# Changing an antibody against a Lachnospiraceae peptidase A2 domain-containing protein

Target: MKQYNVPMELMGNILMLDVSLWSKKVNRFRNMMLVFDTGASVTTISKDILYQLGYDISSAKKTRITTASGIAYVDIVTIEKIKIGELIIENLEVYAHSFPEESFSVGVIGLNLMIDFNVLLDFQNRQIIWKEY

Starting antibody Fv: VH: QVQLVQSGAEVKKPGSSVKVSCKASGGSSRSALFSWVRQAPGQGLEWMGGIFWFSRRANYAQKFQGRVTITADESTSTAYMELSSLRSEDTAVYYCARNDFSEFSPGLAYWGRGTLVTVSS VL: DIQMTQSPSTLSASVGDRVTITCRASEGLYRSVAWYQQKPGKAPKLLIYKTKKLQSGVPSRFSGSRSGTEFTLTISSLQPDDFATYYCQQQNSLLGTFGGGTKVEIK

The two are predicted to dock like this:
């Protein structure tokens, strides 16, 4: 059983992870901070960021989601690779959504990334432990 | 309200190391990001690296990778920067700075007064 | 590391002038910049974060904007207290490099 220990980052009482998304434009990983959010069903990334990484949004399927602020339309995009510490997940479906320029976050890590693991929030050791089951 | 108090000026010989401290007071550092920024005489600001306080995870600018070590001691609310293999071009004022939690921003809202490190033969 | 190209390096201006300083990021993977003011012998002071947001206590004559890959700091009517050196900093992934600086001098 593989286990991955990933540092927790905390910004104003918001739990965040430093992750890397594969850029198809330059063929390497690009780092960004995402909110860790068990309340989100699907990992969501800024449209602007996905475009900059070389992902095609123009022909993506759209879906309708309900948010706290009302109904939004999002594009469904498959990310080739996402890296969280040493954990690599391939061909992850994410929602592409527009974020205001002033927004703190460029995206959230949702349940579709977490559900295949036993995920432990270890606040004593300031880490998130991802364990295969 | 947050204050960052840095250790005093140092004179060092080439080839040695220096460790500068930065003690935070007047607020919580729990979710802070601390940065070390240096400025050589007559030059601009140069980001050296930083540390996420909560996880103790440090990141370094490529130029300093392998020569700089950034650490934090939660019990004393103190961040440290150690620069090794000193040369004369490392003569600079070394600042510590941190973000402002209330705005969820990486902007460096709080700065120490700086520590002059002079490297001479 | 993302390079920030800041211009001009030096700017001469009079009290009351509108002053504009620009920064351009070397890569497209960025969201925002911060702007700092520094006076001789003093630590830098944060003016603007998230490209446009004024830090608490900063006068409203300071503003920030973005157009494509360029970021701009504007001082709408220069005051005597504004003669200083200004730096941009990219804020991608909460860690980032500074521009080369712009010294605003009295004309």
């Amino acid at each position: 059983m593989k286990q991955y220990n990933v540092p927790m980052e905390l910004m104003g009482n918001i739990l965040m992870l430093d992750v890397s998304l594969w850029s198809k434009k330059v063929n390497r990983f690009r780092n960004m901070m995402l909110v860790f959010d068990t309340g989100a069903s699907v990992t969501t990334i800024s449209k602007d960021i996905l475009y900059q990484l070389g992902y095609d949004i123009s022909s993506a399927k759209k879906t309708r989601i309900t948010t706290a602020s009302g109904i939004a339309y999002v594009d469904i995009v498959t990310i080739e690779k996402i890296k969280i510490g040493e954990l690599i997940i391939e061909n992850l479906e994410v929602y592409a959504h527009s974020f205001p320029e002033e927004s703190f976050s460029v995206g959230v890590i949702g349940l579709n990334l977490m559900i295949d693991f036993n995920v432990l929030l270890d606040f004593q050791n300031r880490q998130i432990i991802w364990k295969e089951y | 309200q947050v204050q960052l108090v840095q250790s005093g000026a140092e004179v060092k010989k080439p080839g040695s190391s220096v460790k500068v401290s930065c003690k935070a007071s007047g607020g919580s550092s729990r979710s802070a990001l601390f940065s070390w920024v240096r400025q050589a005489p007559g030059q601009g600001l140069e980001w050296m690296g930083g540390i996420f306080w909560f996880s103790r995870r440090a990141n370094y600018a490529q130029k300093f990778q392998g020569r700089v070590t950034i650490t934090a001691d939660e019990s004393t609310s103190t961040a440290y920067m150690e620069l090794s293999s000193l040369r004369s071009e490392d003569t600079a004022v070394y600042y510590c700075a941190r973000n402002d939690f209330s705005e969820f921003s990486p902007g460096l809202a709080y700065w120490g007064r700086g520590t002059l490190v002079t490297v001479s033969s | 590391d993302i390079q920030m190209t800041q211009s001009p390096s030096t700017l001469s201006a009079s009290v009351g002038d509108r002053v504009t300083i620009t920064c351009r990021a070397s890569e497209g993977l960025y969201r925002s910049v911060a702007w700092y003011q520094q006076k001789p012998g003093k630590a830098p002071k944060l003016l603007i974060y998230k490209t446009k947001k004024l830090q608490s206590g900063v006068p409203s004559r300071f503003s920030g904007s973005r157009s494509g890959t360029e970021f701009t700091l504007t001082i709408s009517s220069l005051q005597p207290d504004d003669f200083a050196t200004y730096y941009c900093q990219q804020q991608n992934s909460l860690l980032g490099t500074f521009g080369g600086g712009t010294k605003v001098e009295i004309k």

Numbering runs sequentially along each chain. H: and L: mark the binder's heavy and light chains, and unprefixed residues belong to the target. All structures and outcomes here are computed, and none is measured.

The heavy chain starts out against Pro7 to Gly12, Ile14, Asp18, Met33, Phe104 and Arg126. The light chain reaches Arg30, the helix bearing Ile49, Gln52 and Leu53, and the loop around Glu101. Each mutant is built on and compared with the template, the best design so far.

## 1. Is H:N99A + H:A109Q + L:L29F predicted to bind better or worse than the template?

Neither; about the same. In CDR-L1, L:Phe29 keeps leucine's packing against Arg30, Ile49 and Leu53 and trades Gln52 for Met32, suggesting that either greasy side chain fits. Neither new CDR-H3 residue makes steady contact. The template stays.

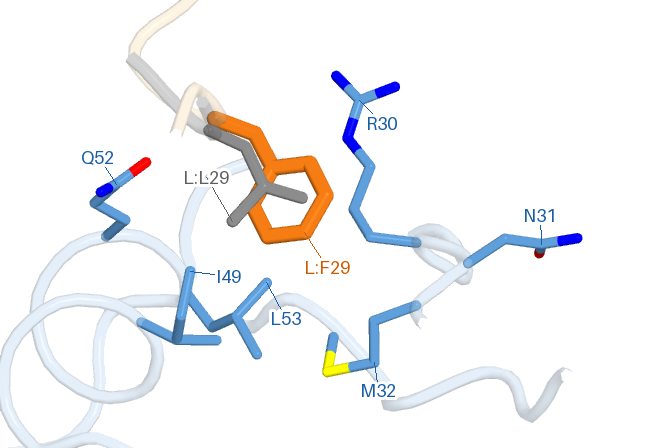
L:L29F near Arg30, Met32, Ile49 and Leu53, with the old side chain gray, the new one orange and target residues blue. These views use one predicted model apiece and draw its polar contacts as dashes; only those that persist from model to model count as bonds in the text.

## 2. Up, down or flat: predicted binding after H:F54Q + L:K52Y + L:S93N?

Far down. In CDR-H2, H:Gln54 loses the ring's packing on Met8, while in CDR-L2, L:Tyr52 reduces a salt bridge with Glu101 to a hydrogen bond. These losses may outweigh L:Asn93's new hydrogen bonds to Asn31 and Met33.

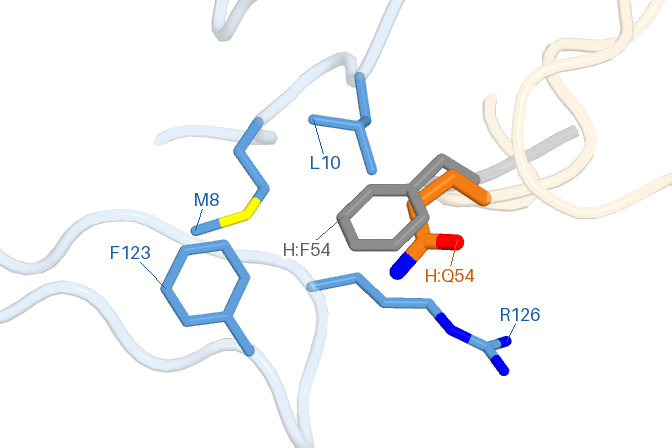
H:F54Q beside Met8, Leu10 and Arg126.

## 3. Would you expect H:R57N + L:L29N + L:T51N to stabilise or destabilise the complex?

It is likely destabilised. In CDR-H2, H:Asn57 replaces salt bridges to Glu9 and Asp18 with a hydrogen bond to Glu9. Polar L:Asn29 gives up leucine's packing. L:Asn51 hydrogen-bonds to Glu101, but L:Lys52 loses its salt bridge there.

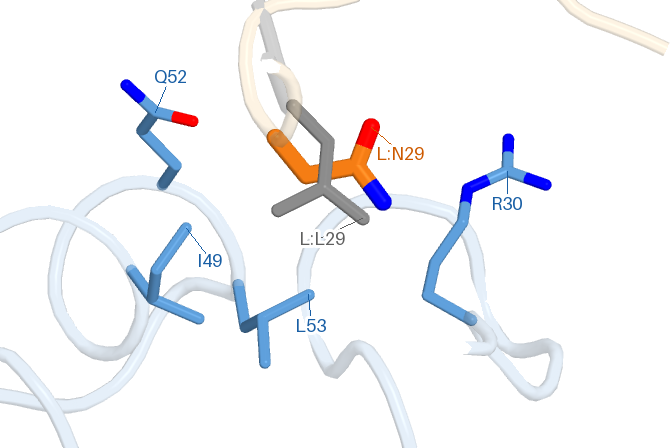
L:L29N beside Arg30, Ile49, Gln52 and Leu53.

## 4. By your best estimate, does H:F104L + H:P106F + L:L94Y strengthen, weaken or preserve binding?

It strengthens it, by this estimate. Two positions without steady contacts gain rings: H:Phe106 in CDR-H3 packs against Met11 and Phe104, and L:Tyr94 in CDR-L3 lies against Met33 and hydrogen-bonds to Asp18. Together they plausibly outweigh the packing that the smaller H:Leu104 surrenders. This mutant becomes the template.

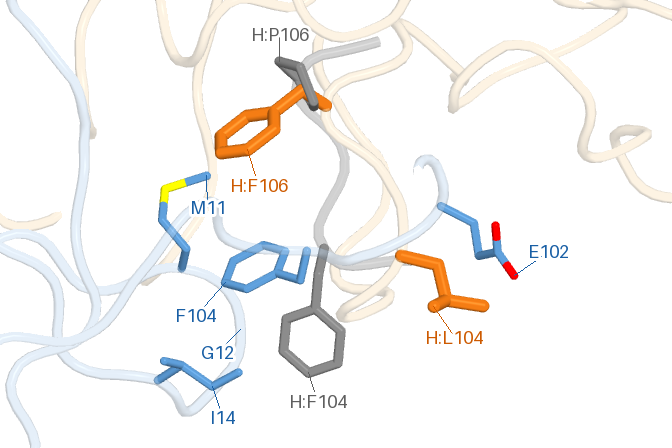
H:F104L + H:P106F near Met11, Ile14 and Phe104.

## 5. Should H:S31P + H:F52E + L:K52Y bind better or worse in the model?

Far worse in the model, which cannot place the binder confidently. In the template, H:Ser31 of CDR-H1 hydrogen-bonds to the Gly12 backbone, and H:Phe52 of CDR-H2 covers Glu9, Met11 and Met33. Proline lacks serine's hydrogen-bond donors, and glutamate might repel Glu9. The lysine replaced by L:Tyr52 makes only faint contact in this template.

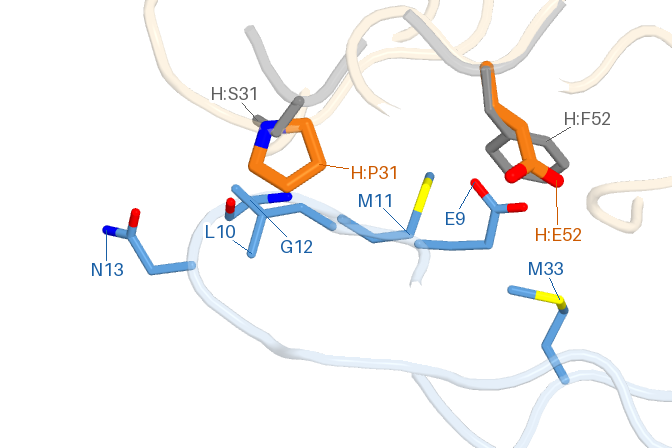
H:S31P + H:F52E laid onto the template's pose, near Glu9, Met11, Gly12 and Met33.

## 6. Does predicted binding rise, fall or hold after H:S55N + H:R57L + L:Y94V?

It falls steeply. H:Leu57 cannot form arginine's salt bridges, and L:Val94 loses tyrosine's contacts, so both links to Asp18 vanish. H:Asn55 keeps a hydrogen bond to Glu9 and adds one to the Met8 backbone, apparently too little to compensate.

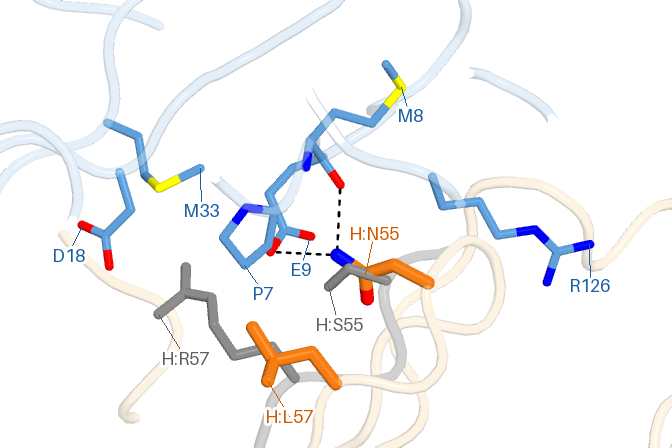
H:S55N + H:R57L near Met8, Glu9 and Asp18.

## 7. What would you expect H:F52L + H:N99E + H:F106Y to do to the complex's stability?

It likely lowers it. H:Leu52 only grazes Glu9 and Met11 and misses Met33. H:Tyr106 gains a hydrogen bond to the Phe104 backbone but leaves Met11, and H:Glu99 has no steady partner. Thinner cover over the methionines may be the cost.

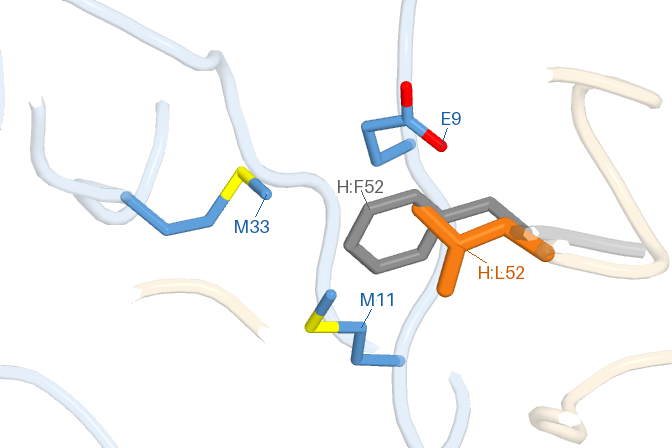
H:F52L beside Glu9, Met11 and Met33.

## 8. Is H:R56L + H:L104I + L:N92K estimated to strengthen, weaken or preserve binding?

It weakens it greatly, by this estimate. The local contacts do not explain why: H:Leu56 removes a positive charge near Arg126, H:Ile104 gains packing on Ile14 and Phe104, and L:Lys92 merely brushes Asn31. Elsewhere, CDR-L1 both gains and loses contacts.

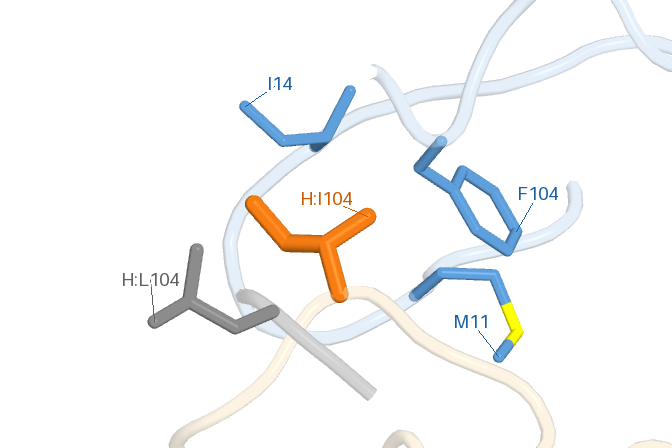
H:L104I near Met11, Ile14 and Phe104, with the old binder laid onto the new pose.

## 9. Would H:F52L + H:R57D + H:F106H be predicted to bind better or worse?

Far worse, with no reliable predicted placement. Aspartate puts negative charge where arginine pairs with Glu9 and Asp18, making repulsion plausible. Both phenylalanines that pack against Met11 are replaced as well.

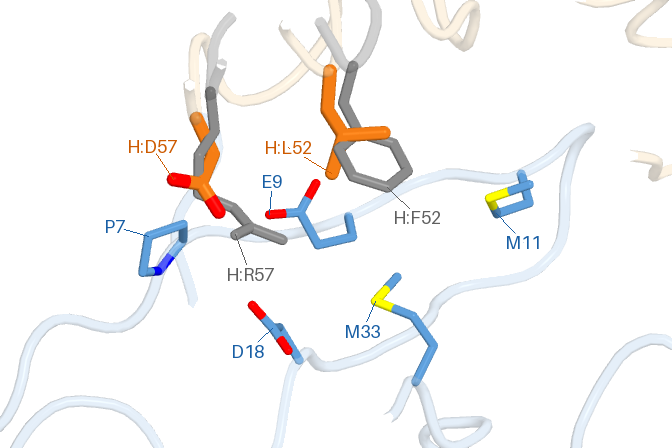
H:R57D + H:F52L near Glu9, Met11, Asp18 and Met33.

## 10. Up, down or flat: computed binding after H:R30L + H:L104M + L:Y30F?

Flat. H:Leu30 and H:Met104 turn glancing contacts into packing on Leu10 and Phe104, respectively, while L:Phe30 loses tyrosine's hold on Gln52. Gains and losses may cancel, and the template stays.

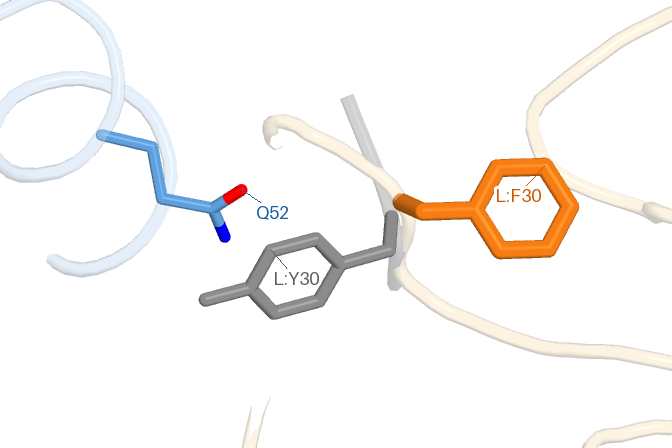
L:Y30F beside Gln52.

## 11. Would you expect H:F54Y + H:S55N + L:R31G to make the complex more or less stable?

Likely less stable. H:Tyr54 keeps phenylalanine's contacts, and H:Asn55 again bonds to Met8 and Glu9. The clearest loss is in CDR-L1, where L:Gly31 lacks arginine's packing on Val106 and its hydrogen bonds to the Ser103 and Phe104 backbone.

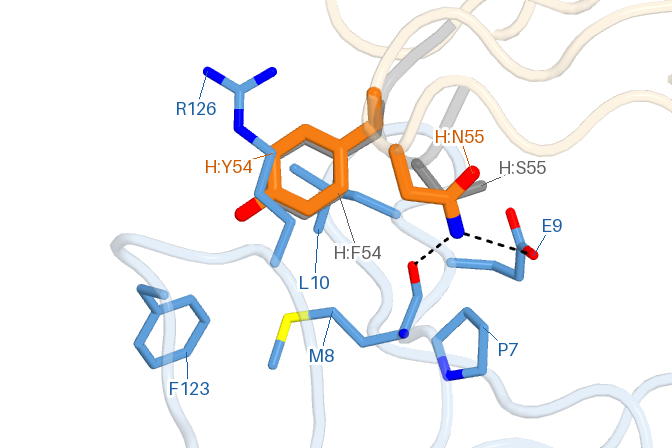
H:F54Y + H:S55N near Met8, Glu9, Leu10 and Arg126.

## 12. What is your best estimate of binding after H:F52T + L:L29N + L:S93R?

It weakens, by this estimate. H:Thr52 hydrogen-bonds to Glu9 but leaves both methionines, and L:Asn29 loses Gln52 and Leu53. L:Arg93 adds salt bridges to Glu9 and Asp18, which seemingly cannot repay the lost hydrophobic packing.

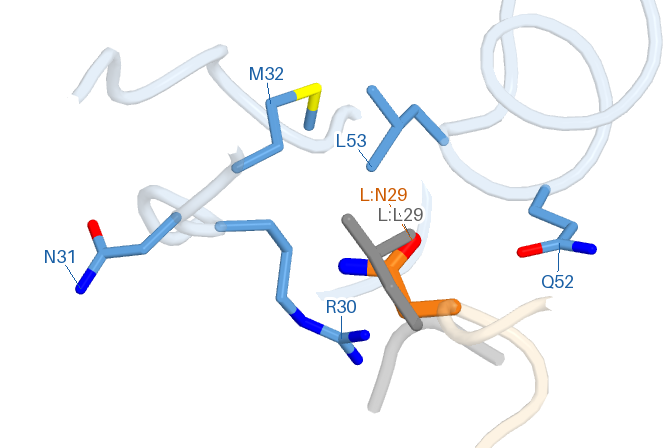
L:L29N near Arg30, Gln52 and Leu53.

## 13. Is H:S55T + L:S32L + L:S93P predicted to bind better or worse than the template?

Better. H:Thr55 keeps serine's hydrogen bond to Glu9 and, with an extra methyl group, also packs against it. L:Leu32 and L:Pro93 replace serines that hardly reach the target, and pack against Glu102 and Met33, respectively. The gain may be shared, and all three changes enter the template.

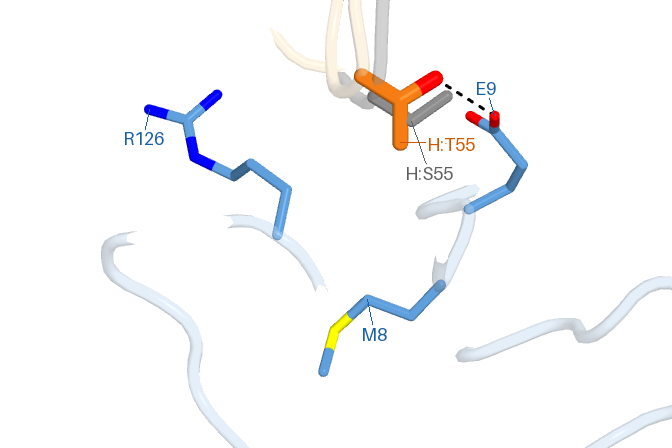
H:S55T near Met8, Glu9 and Arg126.

## 14. Does predicted binding go up, go down or stay flat after H:R30K + H:F101L + H:S102D?

It goes down. In CDR-H3, H:Leu101 loses the ring's packing on Met11 and only skims Gly12, which is a plausible cause. The other two positions make no steady contact before or after.

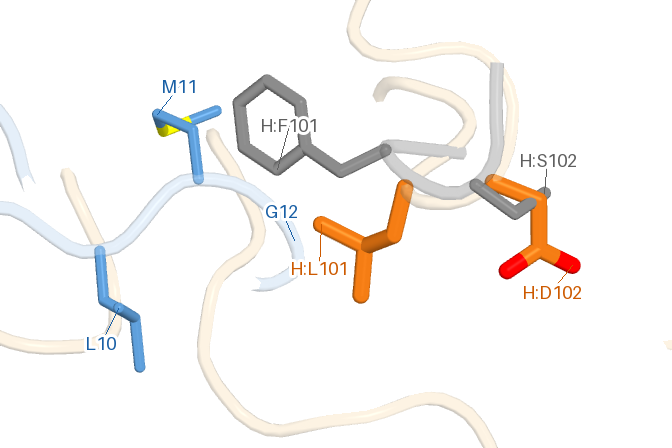
H:F101L + H:S102D near Leu10, Met11 and Gly12.

## 15. Would you expect H:F54V + H:L104W + L:P93L to stabilise or destabilise the complex?

It is likely much destabilised. H:Val54 holds Arg126 but loses Met8, Glu9 and Leu10, perhaps because it is too short. H:Trp104 reaches the same partners as leucine, and L:Leu93 adds Phe104 while keeping Met33.

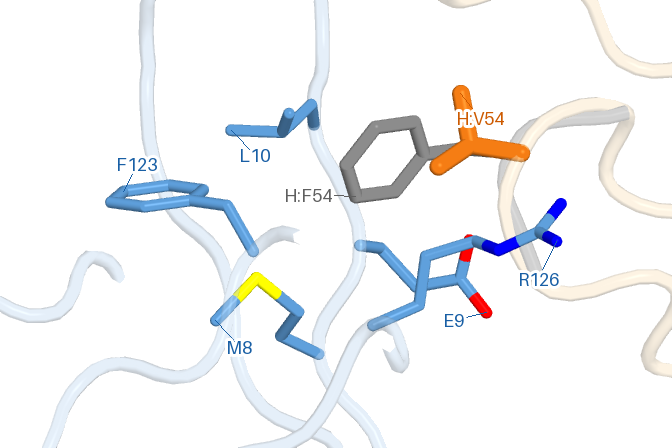
H:F54V near Met8, Glu9, Leu10 and Arg126.

## 16. By your estimate, does L:L29G + L:L32H + L:K52L strengthen, weaken or preserve binding?

It weakens it sharply, by this estimate. L:Gly29 keeps the backbone hydrogen bond to Gln52 but has no side chain to pack with, and L:Leu52 forfeits the Glu101 salt bridge. L:His32's new hydrogen bonds to the Glu101 and Ser103 backbone apparently fall short.

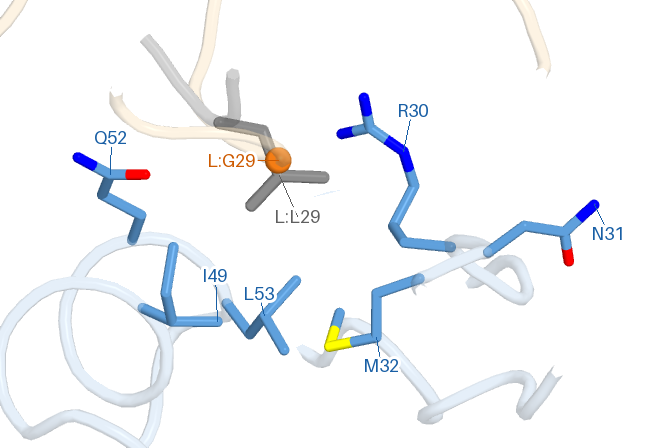
L:L29G beside Arg30, Ile49, Gln52 and Leu53.

## 17. Should H:R57Y + H:F101N + L:L29F bind better or worse in the model?

Far worse in the model. H:Tyr57 loses both salt bridges, and H:Asn101 loses Met11. L:Phe29 keeps leucine's contacts and adds Met32, so the heavy-chain changes are the likelier cause.

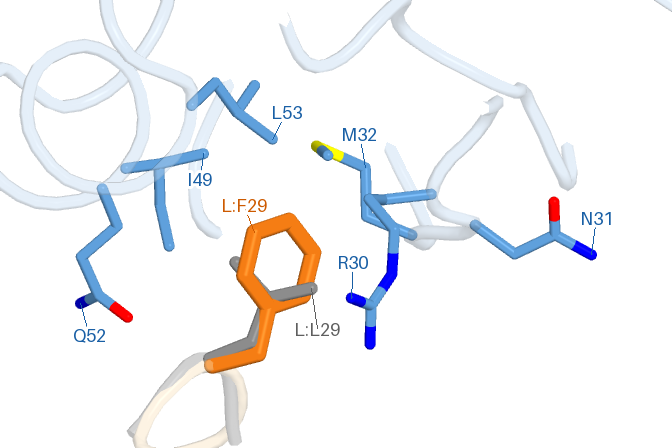
L:L29F near Arg30, Met32, Ile49 and Leu53.

## What does this target want from a binder?

The best design is mutant 13, which has a confidently modelled interface and is predicted to bind better than the start. It carries H:S55T + H:F104L + H:P106F + L:S32L + L:S93P + L:L94Y.

Final design: VH: QVQLVQSGAEVKKPGSSVKVSCKASGGSSRSALFSWVRQAPGQGLEWMGGIFWFTRRANYAQKFQGRVTITADESTSTAYMELSSLRSEDTAVYYCARNDFSELSFGLAYWGRGTLVTVSS VL: DIQMTQSPSTLSASVGDRVTITCRASEGLYRLVAWYQQKPGKAPKLLIYKTKKLQSGVPSRFSGSRSGTEFTLTISSLQPDDFATYYCQQQNPYLGTFGGGTKVEIK

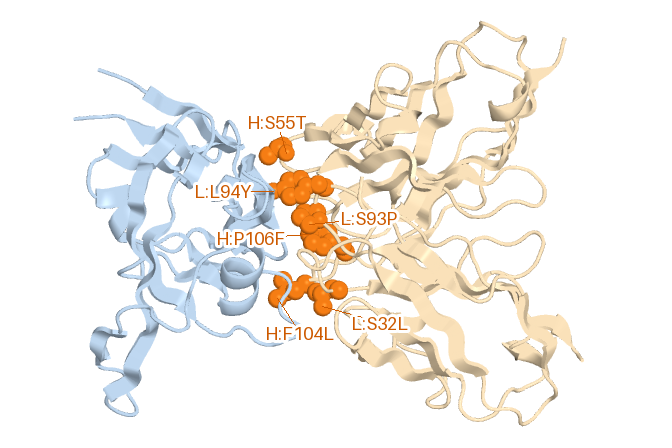
The final complex, with the target pale blue, the binder pale orange and side chains that differ from the start as orange spheres.

Every mutant combines several changes, so preferences at single positions are inferences. The predictions favor phenylalanine at H:52, H:101 and H:106 around Met11, and at H:54 against Met8, Leu10 and Arg126. They favor H:Arg57 pairing with Glu9 and Asp18, supported by H:Thr55 on Glu9 and L:Tyr94 on Asp18.

Further out, they favor a large hydrophobic side chain at L:29 against Ile49 and Leu53, nonpolar packing from L:Leu32 and L:Pro93, and keeping L:Arg31 and L:Lys52 by the Glu101 loop. At H:104, leucine and methionine appear acceptable, while isoleucine and tryptophan occur only in mutants predicted to be far weaker.

The predictions argue against shrinking the aromatic side chains, placing acids near Glu9 and Asp18, or giving up hydrophobic packing and salt bridges for extra hydrogen bonds.